How does a small protein grip a surface that is partly oily, partly charged and partly bare backbone? Burying a greasy side chain pays, but burying a charge or an amide costs unless it finds a partner. That is the problem posed by our target, a type II toxin-antitoxin system antitoxin of the MqsA family, from Bacillales. The structures here are computed, and every effect comes from a model's scoring of the predicted interface, with nothing measured.

The target sequence is: MMALTKVKYCDGCQKDVEAVIVERPATYTFKGETFELIERVLQCPYCREDLYDELLDSETMRILTKLYEERVGLSLEEIKSIRGQYGLSMDLFSRILGWSKATIARYETGKYIPDNSHMQVLKKLKEKPETIDEYFKLNMHKFNEKEKRKILVKLNSYDQNIVEKKSSKVNEYKL

We start from this 64-residue minibinder: QPPIMTLKELLMRSVERFKKDKERKGKLSPELRAKIKALMKKIENDDGDLSLFFEFIDLQEFAR

Co-folded model of the target and the binder:
């Protein structure tokens, strides 16, 4: 059983009150998008001001995060799959894209939403995986020779898997 | 008709009320005050970055 916060200090009334949880419709704008949701807020029963509640405030933010990811973002699983299709480490993947080496690791925790520019790069790689070759060419000077060879092996292996999958698909079609 | 709010306004309101709660309870150390101020400045400068919500969660855990 989780204890609900029944007694809260209301700054407007300058006293402790038995705060009430209220469900209400809300509309939030975020990154050029508008989201409608039902939120739960803690409210003073006398002055009806919203009161801080760590759990309820976090609930609204988690709903907004999910709505954003569903409408305009990539799911966490999709982000992991985009890197995973190449067999690249998080460090090499980030650096190929011209990002700091910890960037994709942060996104893969699920705690950080890619900014718009990074989101568009990830979406492009999802749609056209071969685009990564253009990023590697652009950023190749940032790698030593050992790293370049490792990356080329991974990218060549990816290209071979695409060709083999297409051939396998044709053979499987002939039931 | 509920008013339309920005994510910035929502987050700033929550951080400000968190600060007041800690201050009233005598738990607003100089270090915590500095961290809150830095977070509020990031919120003012970054339109709609949900990662700042997770920074606020980390700050709340720090302040426990």
């Amino acid at each position: 059983m989780m204890a609900l916060t029944k007694v809260k200090y209301c700054d407007g009334c300058q006293k402790d009150v038995e705060a009430v949880i209220v469900e209400r419709p809300a509309t939030y704008t975020f990154k050029g998008e508008t989201f409608e949701l039902i939120e739960r807020v803690l409210q003073c029963p006398y002055c009806r001001e919203d009161l801080y509640d760590e759990l309820l405030d976090s609930e609204t933010m988690r709903i907004l995060t999910k709505l954003y990811e569903e409408r305009v973002g990539l799911s966490l699983e999709e982000i992991k799959s985009i890197r995973g299709q190449y067999g690249l480490s998080m460090d090499l993947f980030s650096r190929i894209l011209g990002w700091s080496k910890a960037t994709i690791a942060r996104y893969e925790t699920g705690k950080y939403i890619p900014d718009n520019s990074h989101m568009q790069v990830l979406k492009k790689l999802k749609e056209k995986p071969e685009t990564i070759d253009e990023y590697f060419k652009l950023n190749m000077h940032k790698f030593n020779e050992k790293e370049k060879r490792k990356i080329l092996v991974k990218l060549n292996s990816y290209d071979q898997n695409i060709v083999e999958k297409k051939s396998s698909k044709v053979n499987e079609y002939k039931l | 008709q509920p008013p339309i709010m920005t994510l910035k306004e929502l987050l700033m309101r929550s951080v400000e009320r968190f600060k007041k709660d800690k201050e009233r309870k005598g738990k607003l150390s100089p270090e915590l005050r500095a961290k809150i101020k830095a977070l509020m400045k990031k919120i003012e400068n970054d339109d709609g970055d949900l990662s700042l919500f997770f920074e606020f969660i980390d700050l709340q855990e720090f302040a426990r």

A short binder strand pairs with the target's strand at T27 and T29, while the binder's first and third helices lie against the target's Y52 and the helix bearing D57 and M61. We compare each design with the working design, initially this one, and carry substitutions forward only when the prediction improves.

We begin with R24H, in the binder's first helix, where arginine rests against target Y9. Computed binding goes up, and this becomes the working design. Histidine keeps the Y9 contact, and its compact ring may suit the tyrosine better. Nearby, binder R17 gains a salt bridge to target D57 as binder S14 loses its hydrogen bond there, so the benefit could be indirect.

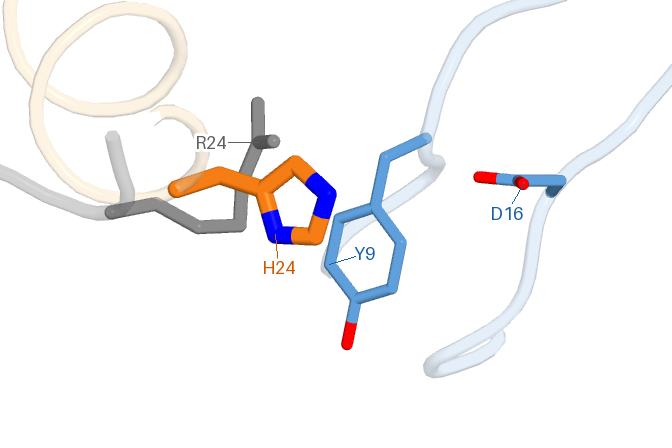
R24H beside target Y9 and D16, with the old side chain gray, the new one orange and target residues blue. Throughout, dashed lines are the polar contacts of just the one model drawn; the description keeps to bonds found in a majority of the models.

Next come I4A and L10F. The strand's I4 touches target T27, and the first helix's L10 sits against target Y28, T60 and M61. This design is inferior by the score. Alanine still reaches T27, and phenylalanine keeps leucine's partners while adding target D57. Perhaps the ring crowds that acid, though either substitution could be responsible.

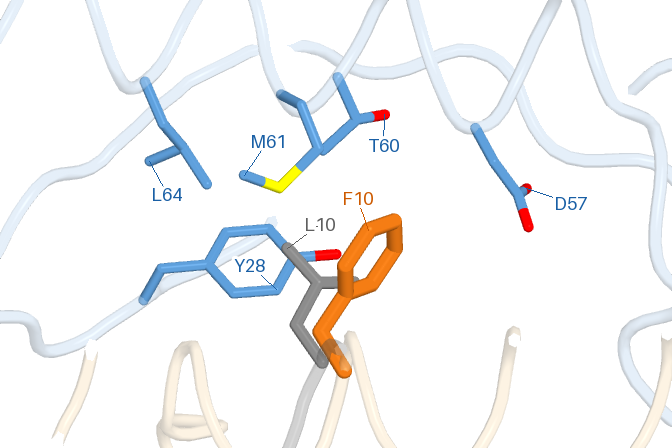
L10F among target Y28, D57, T60, M61 and L64.

Now consider R17E with R64H. Binder R17 lies along target D50, L51 and Y52 and pairs with D57, while the terminal R64 pairs with target E54. The combination is predicted to be severely damaging, and the model no longer places the binder with confidence. Charge is a plausible cause: two positive groups leave an acidic surface, and a negative one arrives.

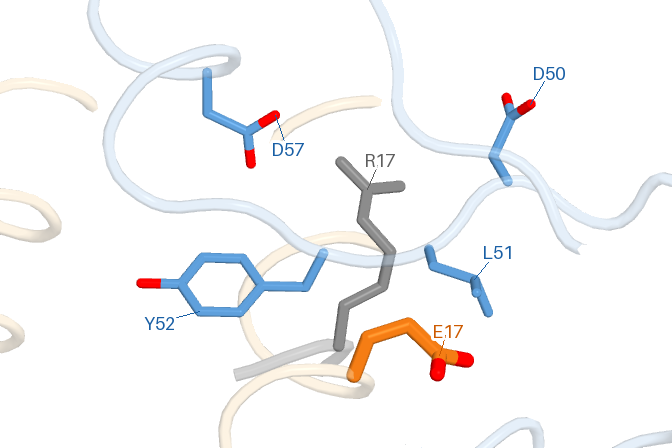
R17E with target D50, L51, Y52 and D57.

We turn to S51F and F53P. The loop residue S51 touches target Y112, and F53, in the third helix, covers target S58 and M61. The pair comes out ahead in the prediction, and we keep both. Proline retains M61, while the new phenylalanine has no consistent partner in this model. Binder I57 now meets target M61 and R62, so repacking of the helix may explain the gain, but we cannot divide the credit.

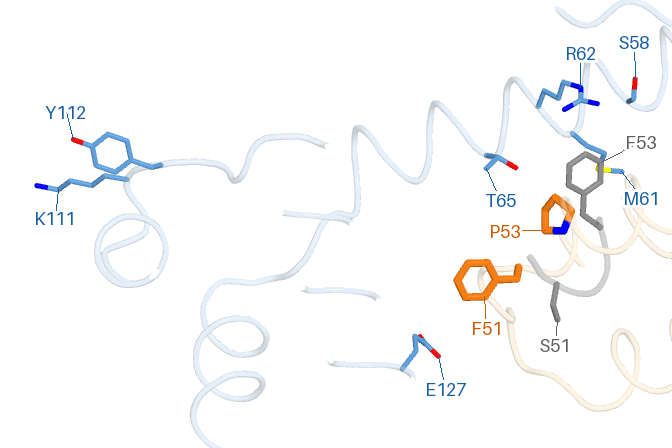
S51F and F53P near target S58, M61, R62, T65, K111 and Y112.

What about L10K with I57M? Binder L10 contacts target Y28 and M61, and I57 contacts target M61 and R62. Computed binding goes down. Lysine keeps those neighbors and forms a salt bridge with target E39, but methionine only grazes target S58 and R62, and binder R17 loses its bridge to D57. A new ion pair may not repay the cost of bringing charge into an oily patch.

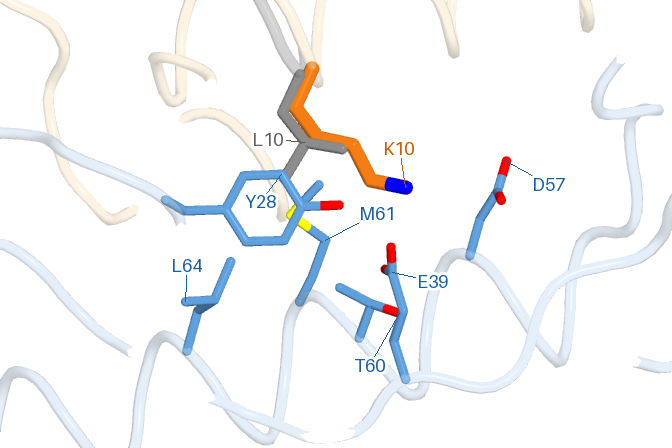
L10K among target Y28, E39, D57, T60, M61 and L64.

The next design combines R17H and K20Y in the first helix. R17 now bridges both target D50 and D57, whereas K20 just brushes target D11. The result falls far behind in the prediction, with no reliable placement of the binder. Histidine is shorter than arginine and mostly neutral, so it probably cannot serve both acids. Both replacements of R17 have fared badly, although each had a companion.

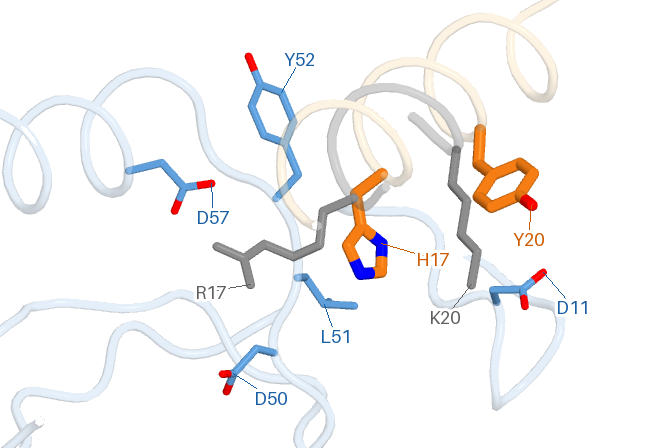
R17H and K20Y with target D11, D50, L51, Y52 and D57.

Here I4E accompanies I57M, replacing the isoleucines that touch target T27 and target M61 and R62, respectively. The score is essentially unchanged, so the working design stands. Glutamate contacts target T27 and T29, and methionine spans S58, M61 and R62. Since methionine appears acceptable here, L10K becomes the likelier culprit in the earlier pairing.

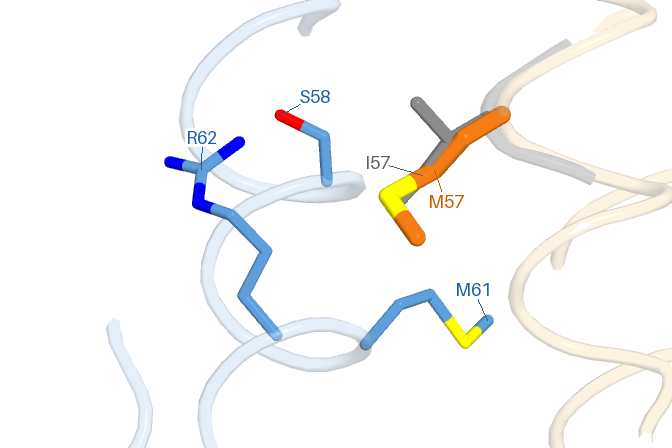
I57M against target S58, M61 and R62.

Take F56P with R64H. In the third helix, F56 lies on target D57 and M61, and R64 holds its salt bridge to target E54. This design is expected to reduce affinity sharply. Neither new residue keeps a stable contact, and binder P53 and I57 both lose target M61. Proline within a helix removes a backbone hydrogen bond and may distort this whole face, with the lost ion pair possibly adding to the harm.

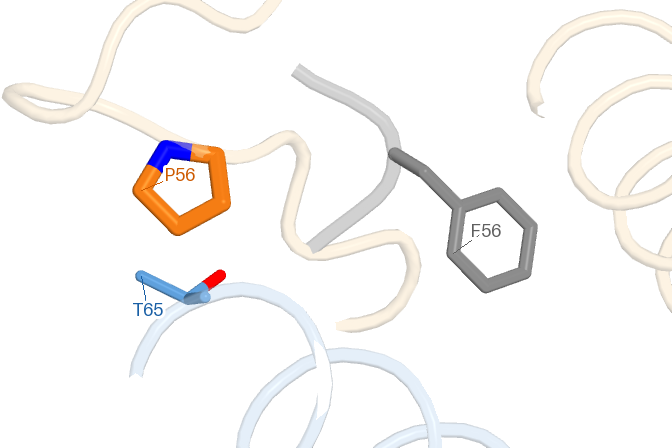
F56P near target T65, with the old binder laid onto the new pose.

Now we pair P3V with I57M. Binder P3 only skims target T27, while I57 sits on target M61 and R62. The design is predicted to be advantageous, and both substitutions enter the working design. Methionine keeps the same partners. Valine packs against target R24, A26 and Y28 and makes backbone hydrogen bonds with P25 and T27. Unlike proline, it has an amide hydrogen to donate and favors strands, so longer strand pairing is the likely explanation, though P3V is not tested alone.

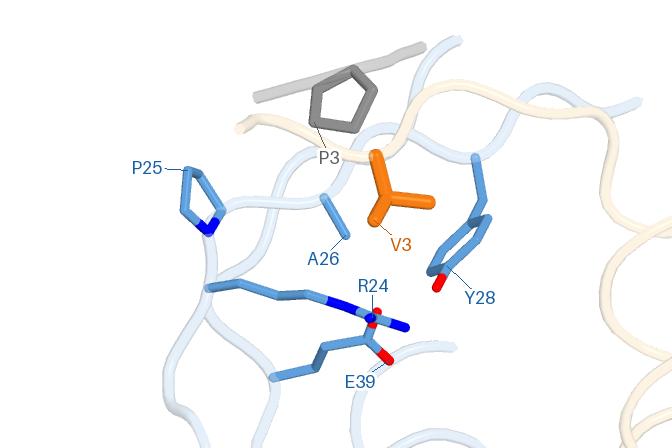
P3V beside target R24, P25, A26, Y28 and E39.

Next door, I4R is tried by itself, at the position touching target T27. It is predicted to be tolerated, with no real gain. Arginine touches the same threonine. Neighboring side chains in a strand point opposite ways, and this one probably has enough solvent around it to accommodate a charge.

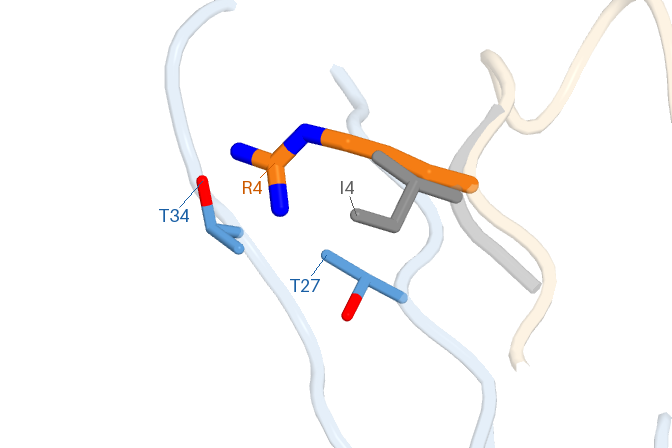
I4R near target T27 and T34.

In the loop before the third helix, we try D49E and L50I. D49 forms a salt bridge with target K31, and L50 lightly touches target F30. The design comes out behind in the prediction. Glutamate moves to target R106, Y107 and Y112, while isoleucine meets K31 and bonds to the backbone of I113. Meanwhile binder F51, which has settled against the target helix, loses T65. The loop may be repositioned at a cost its new contacts do not cover.

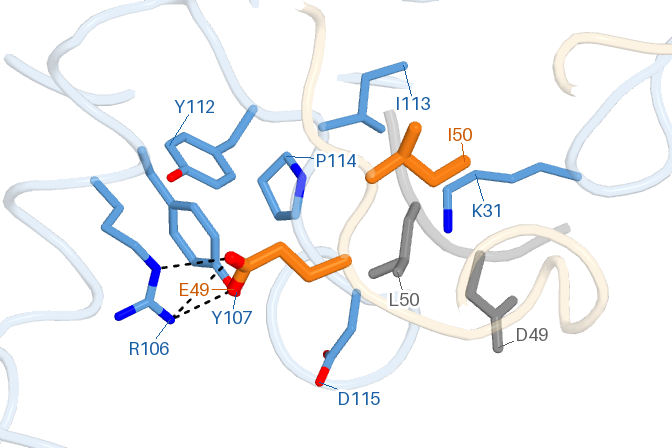
D49E and L50I near target K31, R106, Y107, Y112 and I113, with the old binder laid onto the new pose.

Then come K25Y and F51W. Binder K25 sits near the like charge of target K8, and F51 nestles among target F30, L64, T65 and Y68. Computed binding drops steeply. Tyrosine finds no lasting partner, and tryptophan keeps F30 and T65 but trades L64 and Y68 for I113. The binder shifts, and V3 loses its backbone bond to target P25. The larger ring may not fit, although K25Y could contribute.

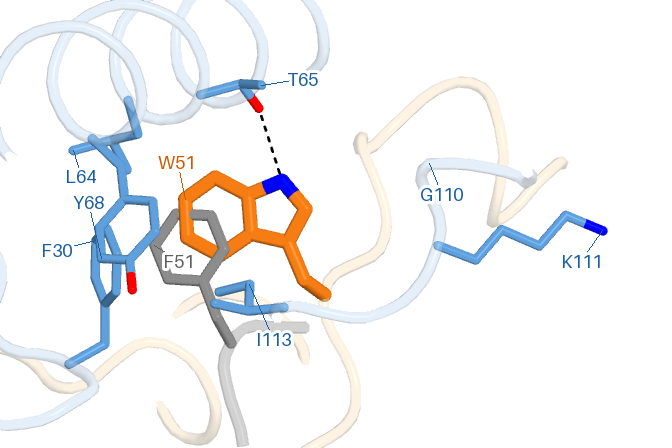
F51W among target F30, L64, T65, Y68 and I113.

Consider R33A with Q60M. R33, in the second helix, has no regular target contact, and Q60 hydrogen-bonds to target Y52 and the backbone of E54. The prediction comes out level, and neither is kept. Alanine also stays clear, while methionine packs against target Y52, E54, D57 and S58, perhaps replacing hydrogen bonds with comparable packing. Notice that binder F51 loses F30, L64 and T65 here without an evident penalty.

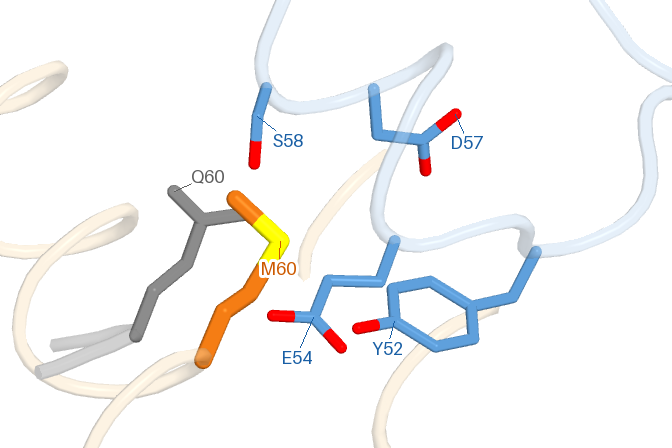
Q60M against target Y52, E54, D57 and S58.

We move to L7E and E55R. Binder L7 covers target F30 and bonds through its backbone to T29, while E55 makes no persistent contact. This design is far inferior by the score, and no trustworthy arrangement emerges. With no contacts to inspect, we can only suspect the cost of putting a carboxylate against an aromatic ring, without excluding the charge reversal at position 55.

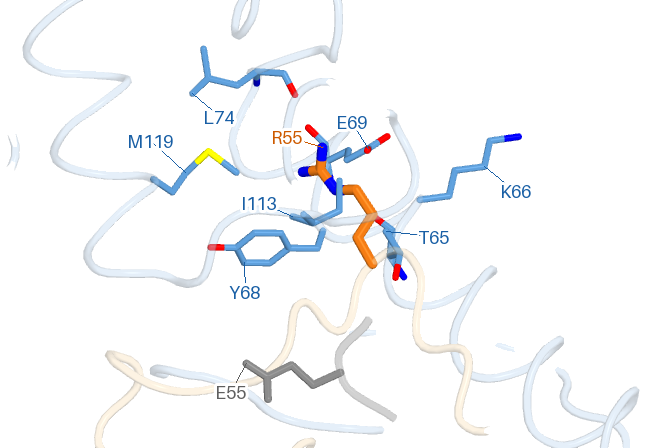
E55R with target T65, K66, Y68, E69 and I113, the variant laid onto the earlier design's pose.

Now take I4N and F54Q. I4 touches target T27, and F54, in the third helix, contacts target T65, K111 and I113. Computed binding holds about steady. Asparagine keeps T27, and glutamine loses the ring's contacts. Binder D49 and L50 pick up target Y112, which may compensate, or F54 may simply contribute little.

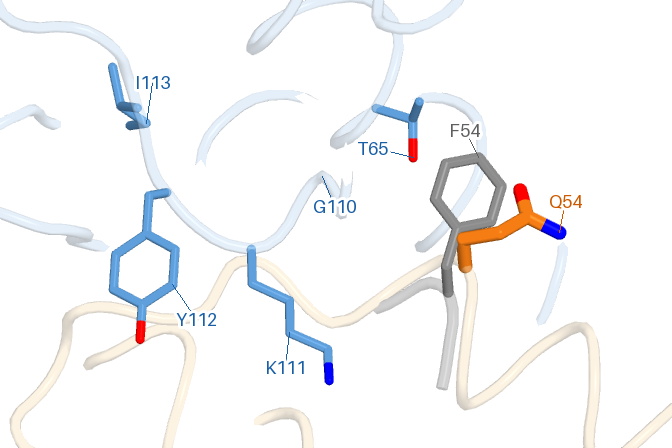
F54Q near target T65, G110, K111, Y112 and I113.

L50A and D58A trim two binder side chains that make glancing contact with target F30 and Y112, respectively. The pair is predicted to be tolerated, without improving on the working design. Neither alanine holds on to the target, suggesting those contacts are worth little. Binder V3 also loses its bond to target P25, so that bond alone seems dispensable.

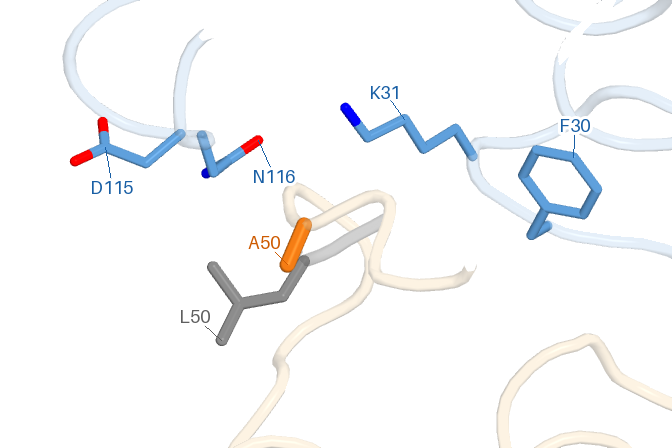
L50A near target F30, K31, D115 and N116.

Then we have L7I with F51H. L7 meets target T29 and F30, and F51 lies among target F30, L64, T65 and Y68. The substitutions are expected to reduce affinity. Isoleucine preserves leucine's contacts, but histidine leaves the hydrophobic patch for target Y112, and the tip of the binder strand loses target P25. A more polar ring may suit that patch poorly, though isoleucine's branching could also strain the first helix.

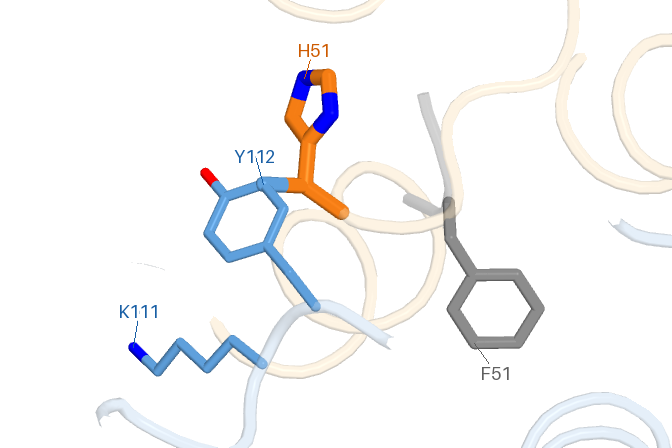
F51H near target K111 and Y112, with the old binder laid onto the new pose.

The best design overall carries P3V, R24H, S51F, F53P and I57M. It is far superior to the start by the score, and its interface is confidently predicted.

Its sequence is: QPVIMTLKELLMRSVERFKKDKEHKGKLSPELRAKIKALMKKIENDDGDLFLPFEFMDLQEFAR

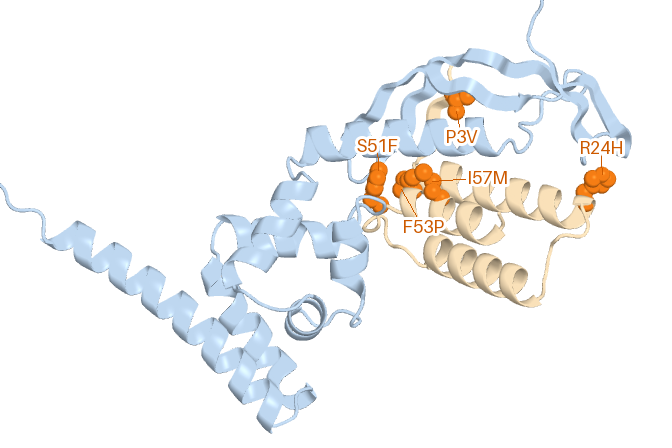
The final complex, with the target pale blue, the binder pale orange and side chains that differ from the start as orange spheres.

So what does this target want? The predictions favor a binder strand paired with target P25 through T29, with valine at binder position 3, while position 4 accepts varied side chains. They favor leucines at binder 7 and 10 over target F30, Y28 and M61, and proline at 53, phenylalanine at 56 and methionine at 57 around M61. Phenylalanine at 51 does better than the designs bearing tryptophan or histidine, though its contacts vary. For the target's acidic D50, D57 and E54, they favor arginines at binder 17 and 64, and beside target Y9, histidine at 24. Binder positions 50, 54, 58 and 60 have some latitude.

The predictions argue against charges on the oily core, larger rings at binder 10 or 51, proline in the middle of the third helix, and giving up those arginines. Most of this evidence comes from paired substitutions, so these preferences remain inferences to test.